# Mutating a minibinder against Host attachment protein

Target, Host attachment protein: MSSIAVHNGAWVLVGDGRRALFFENHGDAEILDLRVIETRVDINPPTRDQGSDAPGRAFASAGSHARSSMGNVDWHELEEERFARAMADRINAAAESGAMKEIVIVAPPRTLGEIRKDLSVKAQGKVAGELDKDFTKHPLPEIEKALALKPAR

Starting binder: MREIVFKVMKDEFKGKISDEELRKIVDEQFDNPKFMGNAKSLGELLMMIMIVIAHSLGELDEYDFTEETEDRLVEKALKLMEEENQ

This is the structural model for those sequences.
């Protein structure tokens, strides 16, 4: 974890299944200075979408939901997969244009896995590290502290 | 435009953030060409900055980022812009 170096100019993605912040490090690997260069959010409504043919679409009852969900598309998971693909597309574009030289990706395991699946070969070569944490819930000083390399004593 | 965004966000985050801290965040975003270049509309800019502020407070889950939110932010900004022109 603390062995990942976030060098000056490196990008850091902090995201989950529905929100993402892209940072650029204006500090060094020991004292980070992460500045936001872009944010993304999935603004799709979760329950009042076009598929409202059943009341609450998934919650006729807890038991019924457990069995019937095998026959229904889980559109929450599909939206999260689409959001993760959008993040991967953004990373791929940045790698292709040369705007991003390296990136550290911080996301919960499921979101991280979905992003990884859709990274281009060029983008994969620019991934300096991955951290399976949901830091969207943490203020920036805590993220910088978590990503900072500890100096030798 | 920077002052209008500051006032909109001060209203949205009333009681949650000091004027000094809020102005620091807003100024940092406006002084960052990469951030400003990624905002394609007034609504997108307002939403992006709201996300930055909510995240800085550790309260990203306390706010809804919907089309209704974006419309409300834009309406407030447009009213302030009209008042400034009078």
């Amino acid at each position: 974890m603390s062995s990942i170096a976030v060098h000056n100019g490196a990008w850091v993605l902090v995201g989950d299944g529905r929100r993402a912040l892209f940072f650029e490090n204006h500090g060094d690997a020991e004292i980070l200075d992460l500045r936001v260069i872009e944010t993304r959010v999935d603004i799709n409504p979760p329950t009042r979408d076009q598929g409202s043919d059943a009341p609450g679409r998934a919650f006729a009852s807890a038991g019924s939901h457990a069995r019937s969900s095998m026959g229904n598309v889980d559109w929450h998971e599909l939206e999260e997969e689409r959001f993760a693909r959008a993040m991967a597309d953004r990373i791929n574009a940045a790698a292709e244009s040369g705007a991003m030289k390296e990136i550290v990706i911080v996301a919960p395991p499921r979101t991280l896995g979905e992003i990884r699946k859709d990274l281009s070969v060029k983008a994969q070569g620019k991934v300096a590290g991955e951290l399976d944490k949901d830091f969207t819930k943490h203020p920036l000083p805590e993220i910088e502290k978590a990503l900072a390399l500890k100096p030798a004593r | 435009m920077r002052e209008i965004v500051f006032k909109v966000m001060k209203d949205e985050f009333k009681g949650k953030i000091s004027d000094e801290e809020l102005r620091k965040i807003v100024d940092e975003q406006f002084d960052n060409p990469k951030f400003m270049g990624n905002a394609k509309s007034l609504g997108e800019l307002l939403m992006m900055i709201m996300i930055v502020i909510a995240h800085s407070l550790g309260e990203l889950d306390e706010y809804d980022f919907t089309e209704e939110t974006e419309d409300r932010l834009v309406e407030k900004a447009l009213k302030l812009m009209e008042e400034e022109n009078q």

All structures and binding effects described here are predicted by computation, not measured.

## The binder's fourth helix and its neighbours

Mutant 1. Say whether Q29->H/I51->T/H55->Q/S56->D in the binder raises binding.

Result: It doesn't; it lowers predicted binding. Binder position 51 loses target V41, while position 55 loses target T136 and a hydrogen bond to the target's F135 backbone. Binder D61 also gives up its salt bridge to target R18. No single mutation can be blamed, and the starting design remains the running best.

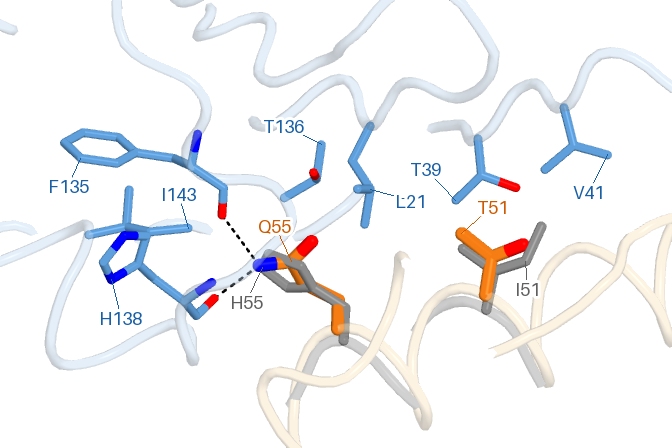
H55->Q and I51->T, with old side chains gray, new ones orange, and target residues including L21, T39, V41 and H138 blue. The close-ups each come from a single predicted structure, whose polar contacts are dashed; the discussion ignores those that don't recur across predictions.

Mutant 2. What's the likely effect of I51->T alone?

Result: Likely a gain in predicted binding. Threonine keeps target T39 but leaves L21 and V41, and binder D61 again loses target R18. These losses don't explain the gain, though a smaller side chain may fit more easily here. The comparison suggests that mutant 1 suffers from its other mutations. I51->T is carried forward.

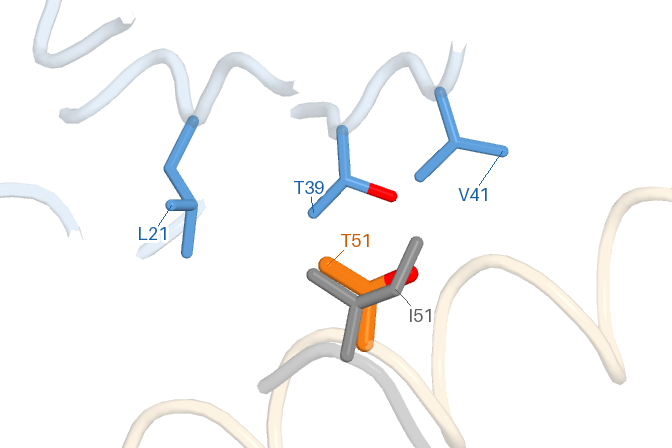
I51->T beside target L21, T39 and V41.

Mutant 3. How does K34->R/N38->T/V52->M/H55->N affect recognition of the target?

Result: Predicted recognition suffers greatly. In the running best, these positions meet target E24, V36, L21 and others, and hydrogen-bond to the target backbone at I37 and H138. The mutant cannot be placed reliably, so its contacts are unknown. It is discarded.

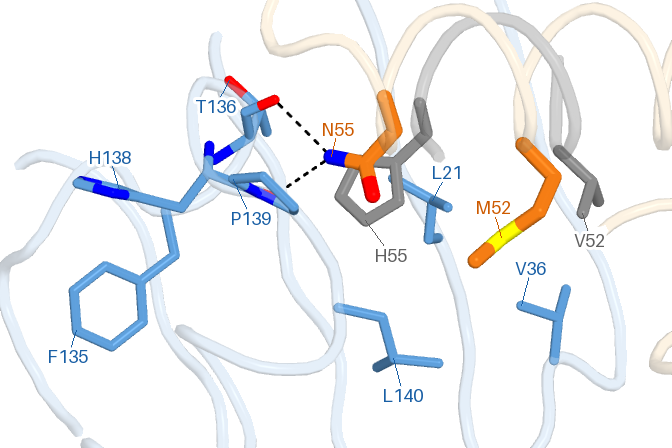
H55->N and V52->M with target L21, V36, T136 and H138.

Mutant 4. Does D11->E/K34->L/M47->Q/H55->M strengthen binding?

Result: No, modelled binding gets much weaker. Binder L34 still touches target I37 but cannot make lysine's salt bridge to E24. Binder M55 reaches target V14 and F23 but loses the hydrogen bond to H138. Binder Q47 settles against target V41, and position 11 stays uninvolved. The added packing apparently cannot replace the polar bonds, and the running best stands.

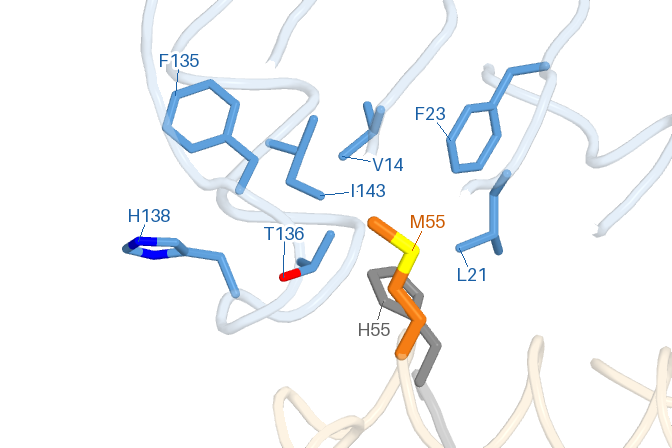
H55->M among target V14, L21, F23, T136 and H138.

Mutant 5. After Q29->R/M50->K/G58->P/E70->R, does binding go down?

Result: Yes, predicted binding drops sharply. The original residues at most graze target V36 and I43, and the mutant yields no trustworthy complex, so contacts give no explanation. Proline may distort the binder's loop, or the added positive charge may be unfavourable. Nothing is kept.

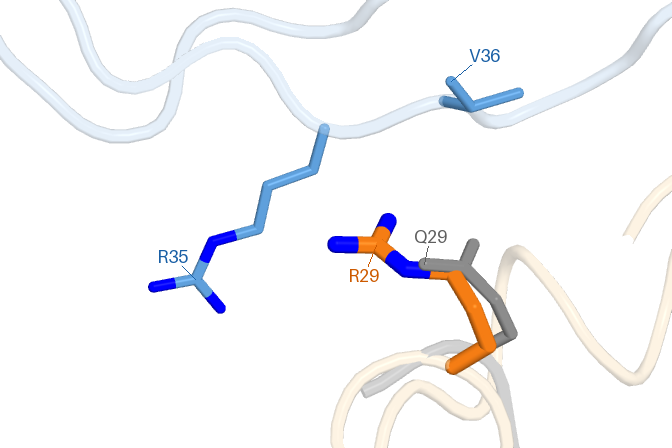
Q29->R near target R35 and V36.

Mutant 6. Does M48->L/V52->F/H55->N/L60->W do anything to binding at all?

Result: Yes, it is predicted to weaken it greatly. The replaced residues rest against target E38, V36, L21 and R19, respectively. The new aromatic rings might crowd the interface, but without a dependable bound structure that remains a guess. The running best is unchanged.

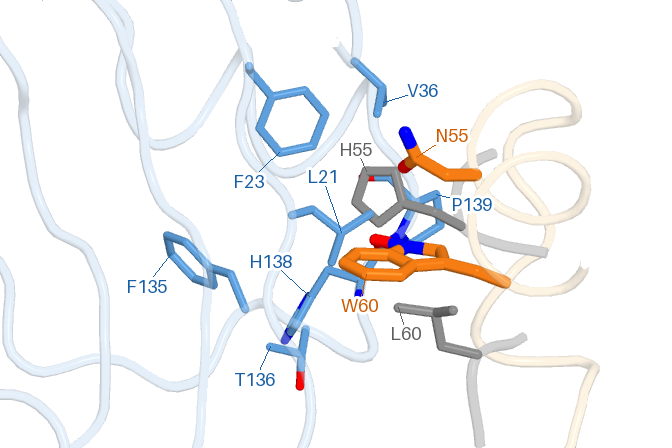
H55->N and L60->W with target L21, F23, T136 and H138.

## Helix positions outside the contact surface

Mutant 7. Say whether M50->A raises binding.

Result: It does, in the prediction. Neither side chain holds a contact with the target, and binder H55 even loses its packing against target T136, so contacts do not account for the gain. Alanine favours helices and may help the fourth helix settle within the binder. M50->A joins I51->T in the running best.

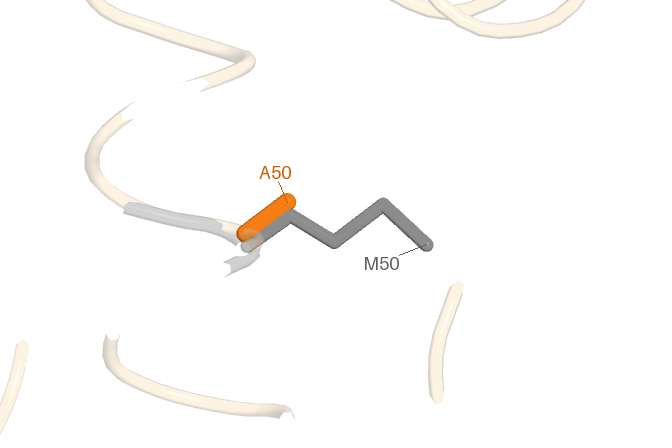
M50->A, with no target residue near enough to draw.

Mutant 8. What's the likely effect of E84->A?

Result: Likely no real change in computed binding. Position 84, near the end of the binder's last helix, makes no lasting target contact as either residue, which fits a neutral outcome. The mutation is not kept.

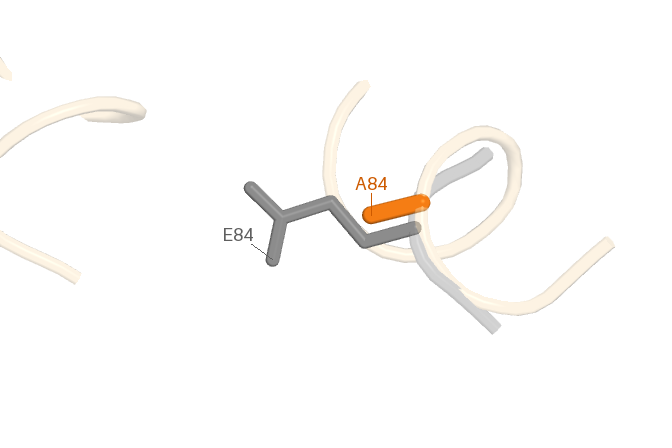
E84->A, with no target residue within drawing range.

## Along the target's strands

Mutant 9. How does F35->L/N38->L/M47->V/L60->W affect recognition?

Result: Modelled recognition suffers badly. In the running best, binder F35 and N38 hold the target strand from V36 to E38, M47 brushes target T39 and I43, and L60 meets target R19 and T136. The mutant's placement is too uncertain to show which change matters, and it is dropped.

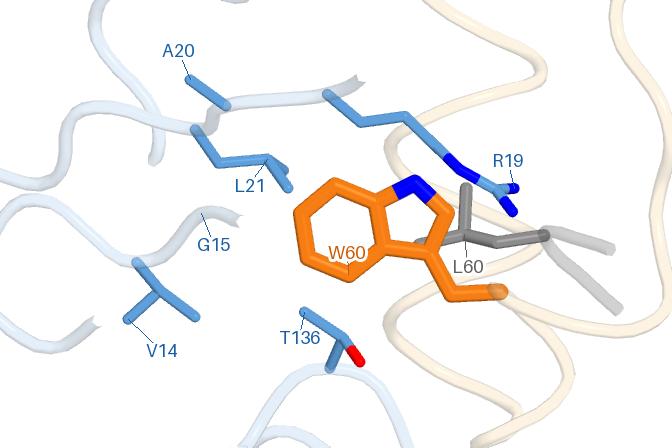
L60->W with target V14, R19, L21 and T136.

Mutant 10. Does M48->H/V52->M/D61->E/F65->L strengthen binding?

Result: No, predicted binding gets far weaker. Binder M48, V52 and F65 originally cover target E38, V36 and V41, while D61 pairs with target R19 and K137. Changing their shapes together plausibly spoils the fit, although no reliable complex emerges to confirm it. The running best stays.

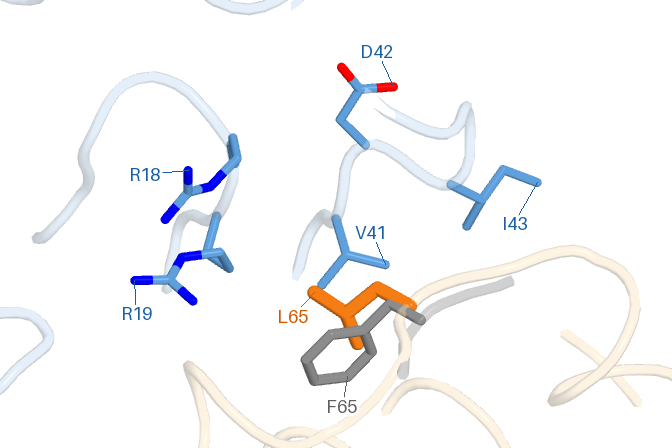
F65->L near target R19, V41 and I43, with the mutant laid onto the earlier design's pose.

Mutant 11. After N38->L alone, does binding go down?

Result: Yes, computed binding falls steeply. Leucine, in the binder's third helix, still lies against target E38, but lacks the amide that hydrogen-bonds to the target's I37 backbone. Binder M48 also loses target E38, though H55 regains target T136. The missing hydrogen bond is the likeliest cause, since exposed strand backbone needs a polar partner. Binder N38 is retained.

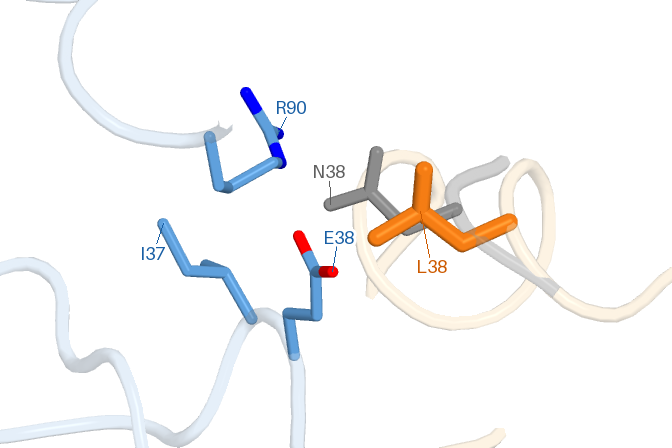
N38->L beside target I37, E38 and R90.

Mutant 12. Does Q29->L/G43->A/T51->V/G58->Q do anything to binding?

Result: Yes, it strengthens predicted binding. Valine, similar to threonine in size but nonpolar, keeps target T39 and adds L21 and V41. Binder Q58 reaches from its loop to target P139, which glycine does not. The backbone of binder M48 gains a hydrogen bond to target T39, and H55 recovers target T136.

Binder position 29 still only grazes target V36, and position 43 makes no regular contact. Positions 51 and 58 are thus plausible contributors, but neither is isolated. All four mutations enter the running best.

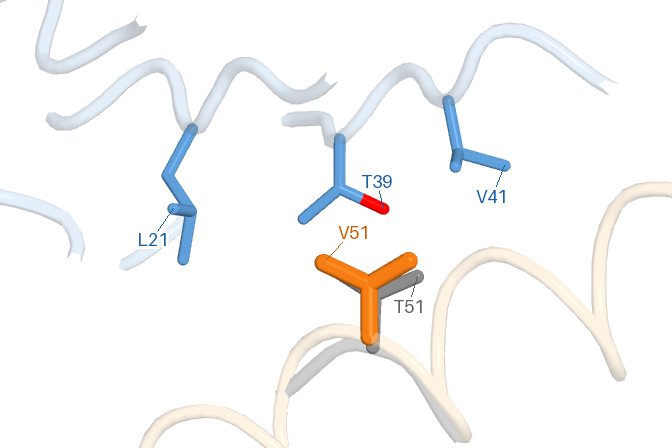
T51->V with target L21, T39 and V41.

Mutant 13. How does V52->Y affect recognition?

Result: Predicted recognition looks essentially the same. Tyrosine sits against target V36 as valine does, while neighbouring binder V51 loses target L21. The site seems to accept a ring without rewarding it, so valine stays.

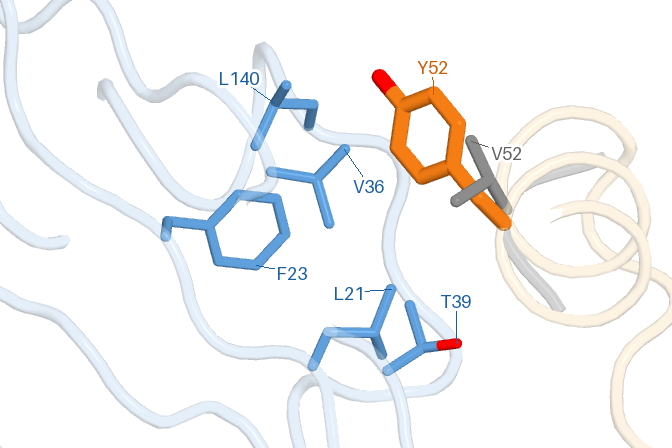
V52->Y among target L21, F23, V36 and L140.

## The binder's contact loop and the helices before it

Mutant 14. Does M47->I/L60->F/D61->E/T66->I strengthen binding?

Result: No, binding is expected to be much weaker. Binder F60 touches target R19 but loses the backbone hydrogen bond to it, and E61 loses the salt bridges to target R19 and K137 despite keeping its charge. The binder shifts, so that its I47 loses touch with the target, M48 leaves target E38 and T39, and F65 leaves target V41. New packing by binder I66 on target R19 and binder E70 on target I43 apparently cannot compensate. Nothing is carried forward.

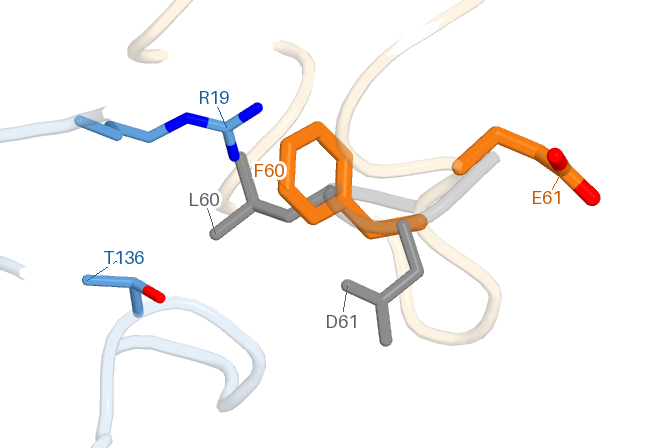
L60->F and D61->E near target R19 and T136, with the old binder laid onto the new pose.

Mutant 15. After F35->S, does binding go down?

Result: Yes, predicted binding goes far down. Phenylalanine in the binder's third helix covers the nonpolar target residues V36 and I37, which small, polar serine scarcely reaches. That lost cover probably drives the result. Elsewhere, binder M48 trades target E38 for T39, F65 gains a backbone hydrogen bond with target N44, and D61 nears the like-charged target D16. Binder F35 is retained.

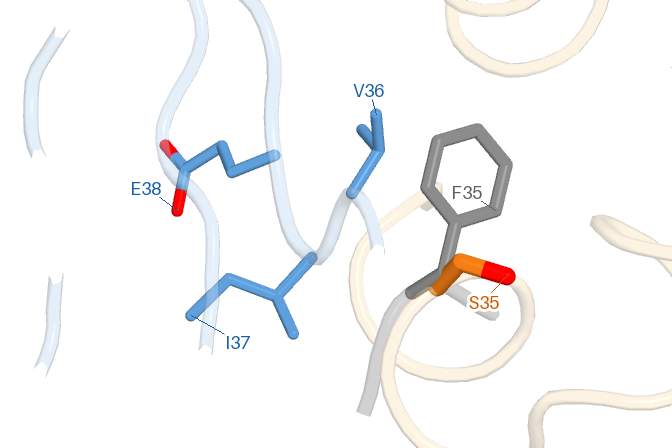
F35->S beside target V36, I37 and E38.

Mutant 16. Does K34->L/M48->T/Q58->I/E70->M change binding at all?

Result: Yes, it greatly weakens modelled binding. Leucine removes the charge that pairs with target E24, and positions 48 and 58 lose side chains that lie against target E38 and P139. Binder E70 only skims target I43. With no credible bound arrangement, the effects cannot be separated. The running best holds.

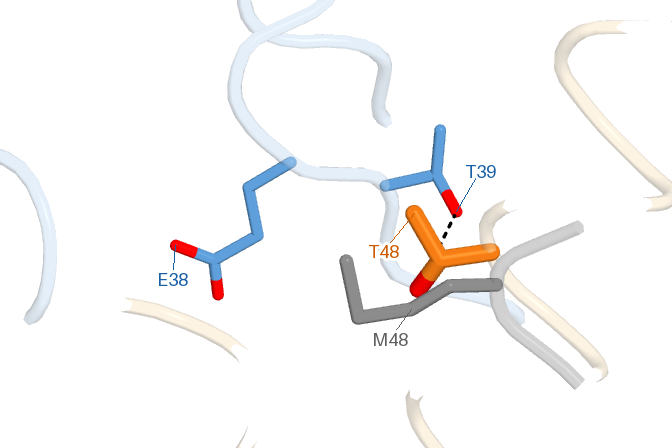
M48->T beside target E38 and T39.

Mutant 17. Say whether V51->I/H55->N/S56->A/Q58->G raises binding.

Result: It doesn't; it lowers predicted binding by a wide margin. Binder N55 keeps target L21 and the hydrogen bond to H138, but loses T136 and P139. Binder G58 also gives up target P139, which A56 only brushes, while I51 adds target R40. This hints that histidine's ring matters beyond its hydrogen bond, though the other mutations may share the blame. None is kept.

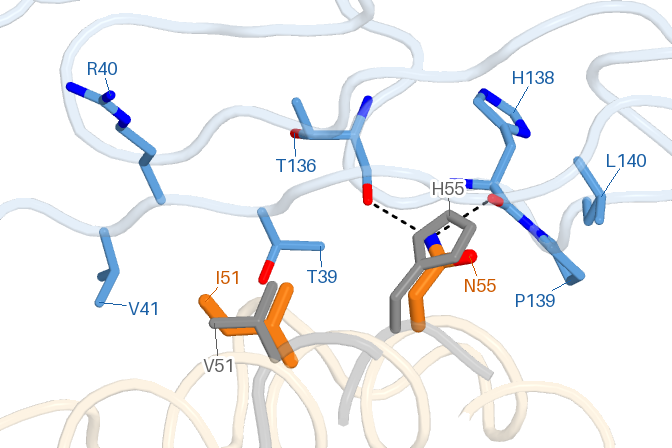
H55->N and V51->I with target T39, R40, V41, T136, H138 and P139.

Mutant 18. What's the likely effect of M48->I?

Result: Likely a large loss in predicted binding. Methionine lies along target E38 while its backbone bonds to target T39; with isoleucine, no convincing complex forms. A flexible, unbranched side chain may be needed, which would also fit the poor showing of mutants carrying leucine, histidine or threonine here. Binder M48 stays.

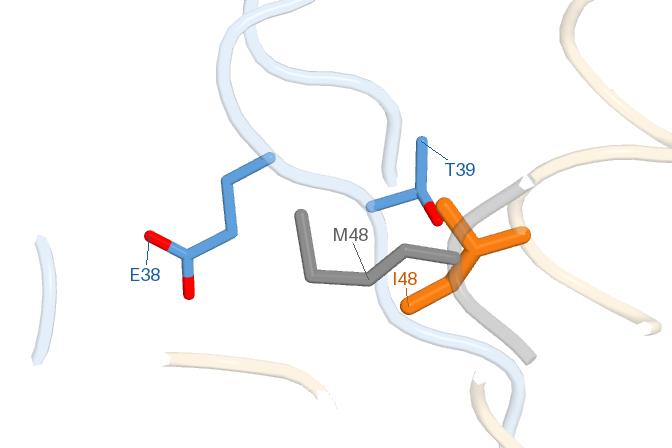
M48->I beside target E38 and T39.

## The whole interface

The overall best is mutant 12, predicted to bind far better than the start. Its net mutations are Q29->L/G43->A/M50->A/I51->V/G58->Q.

Final binder: MREIVFKVMKDEFKGKISDEELRKIVDELFDNPKFMGNAKSLAELLMMIAVVIAHSLQELDEYDFTEETEDRLVEKALKLMEEENQ

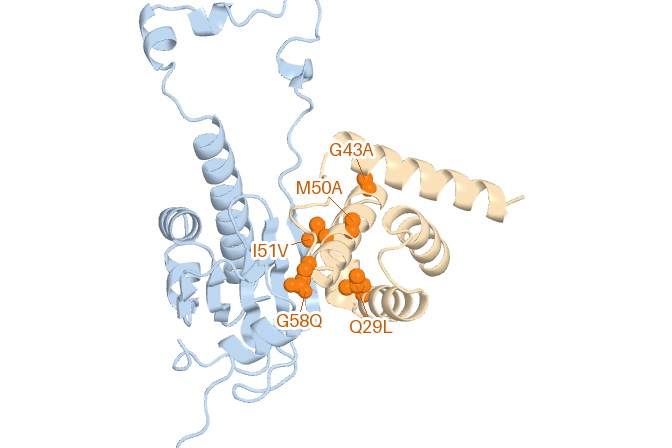
The final complex, with the target pale blue, the binder pale orange and side chains that differ from the start as orange spheres.

Along the target's V36 to T39 strand, the predictions favour a large nonpolar residue like binder F35, a hydrogen-bonding one like N38, and a flexible one like M48. Single mutations support each choice. In the final design, binder N38 also bonds to target R90, and binder N32 to the target's V36 backbone. Binder position 51 does well with compact valine or threonine, position 52 accepts valine or tyrosine, and position 50 prefers alanine to methionine.

With less certainty, because the evidence comes from combined mutations, the predictions favour binder K34 opposite target E24, H55 between target L21 and H138, and Q58 against target P139. They also favour keeping the binder's loop, with L60 and D61 at target R19, D61 at target K137, and F65 on target V41.

The changes they disfavour in the binder are a small polar residue at 35, a nonpolar one at 38, branching at 48, and combinations that replace H55 or break the salt bridges to target E24, R19 and K137.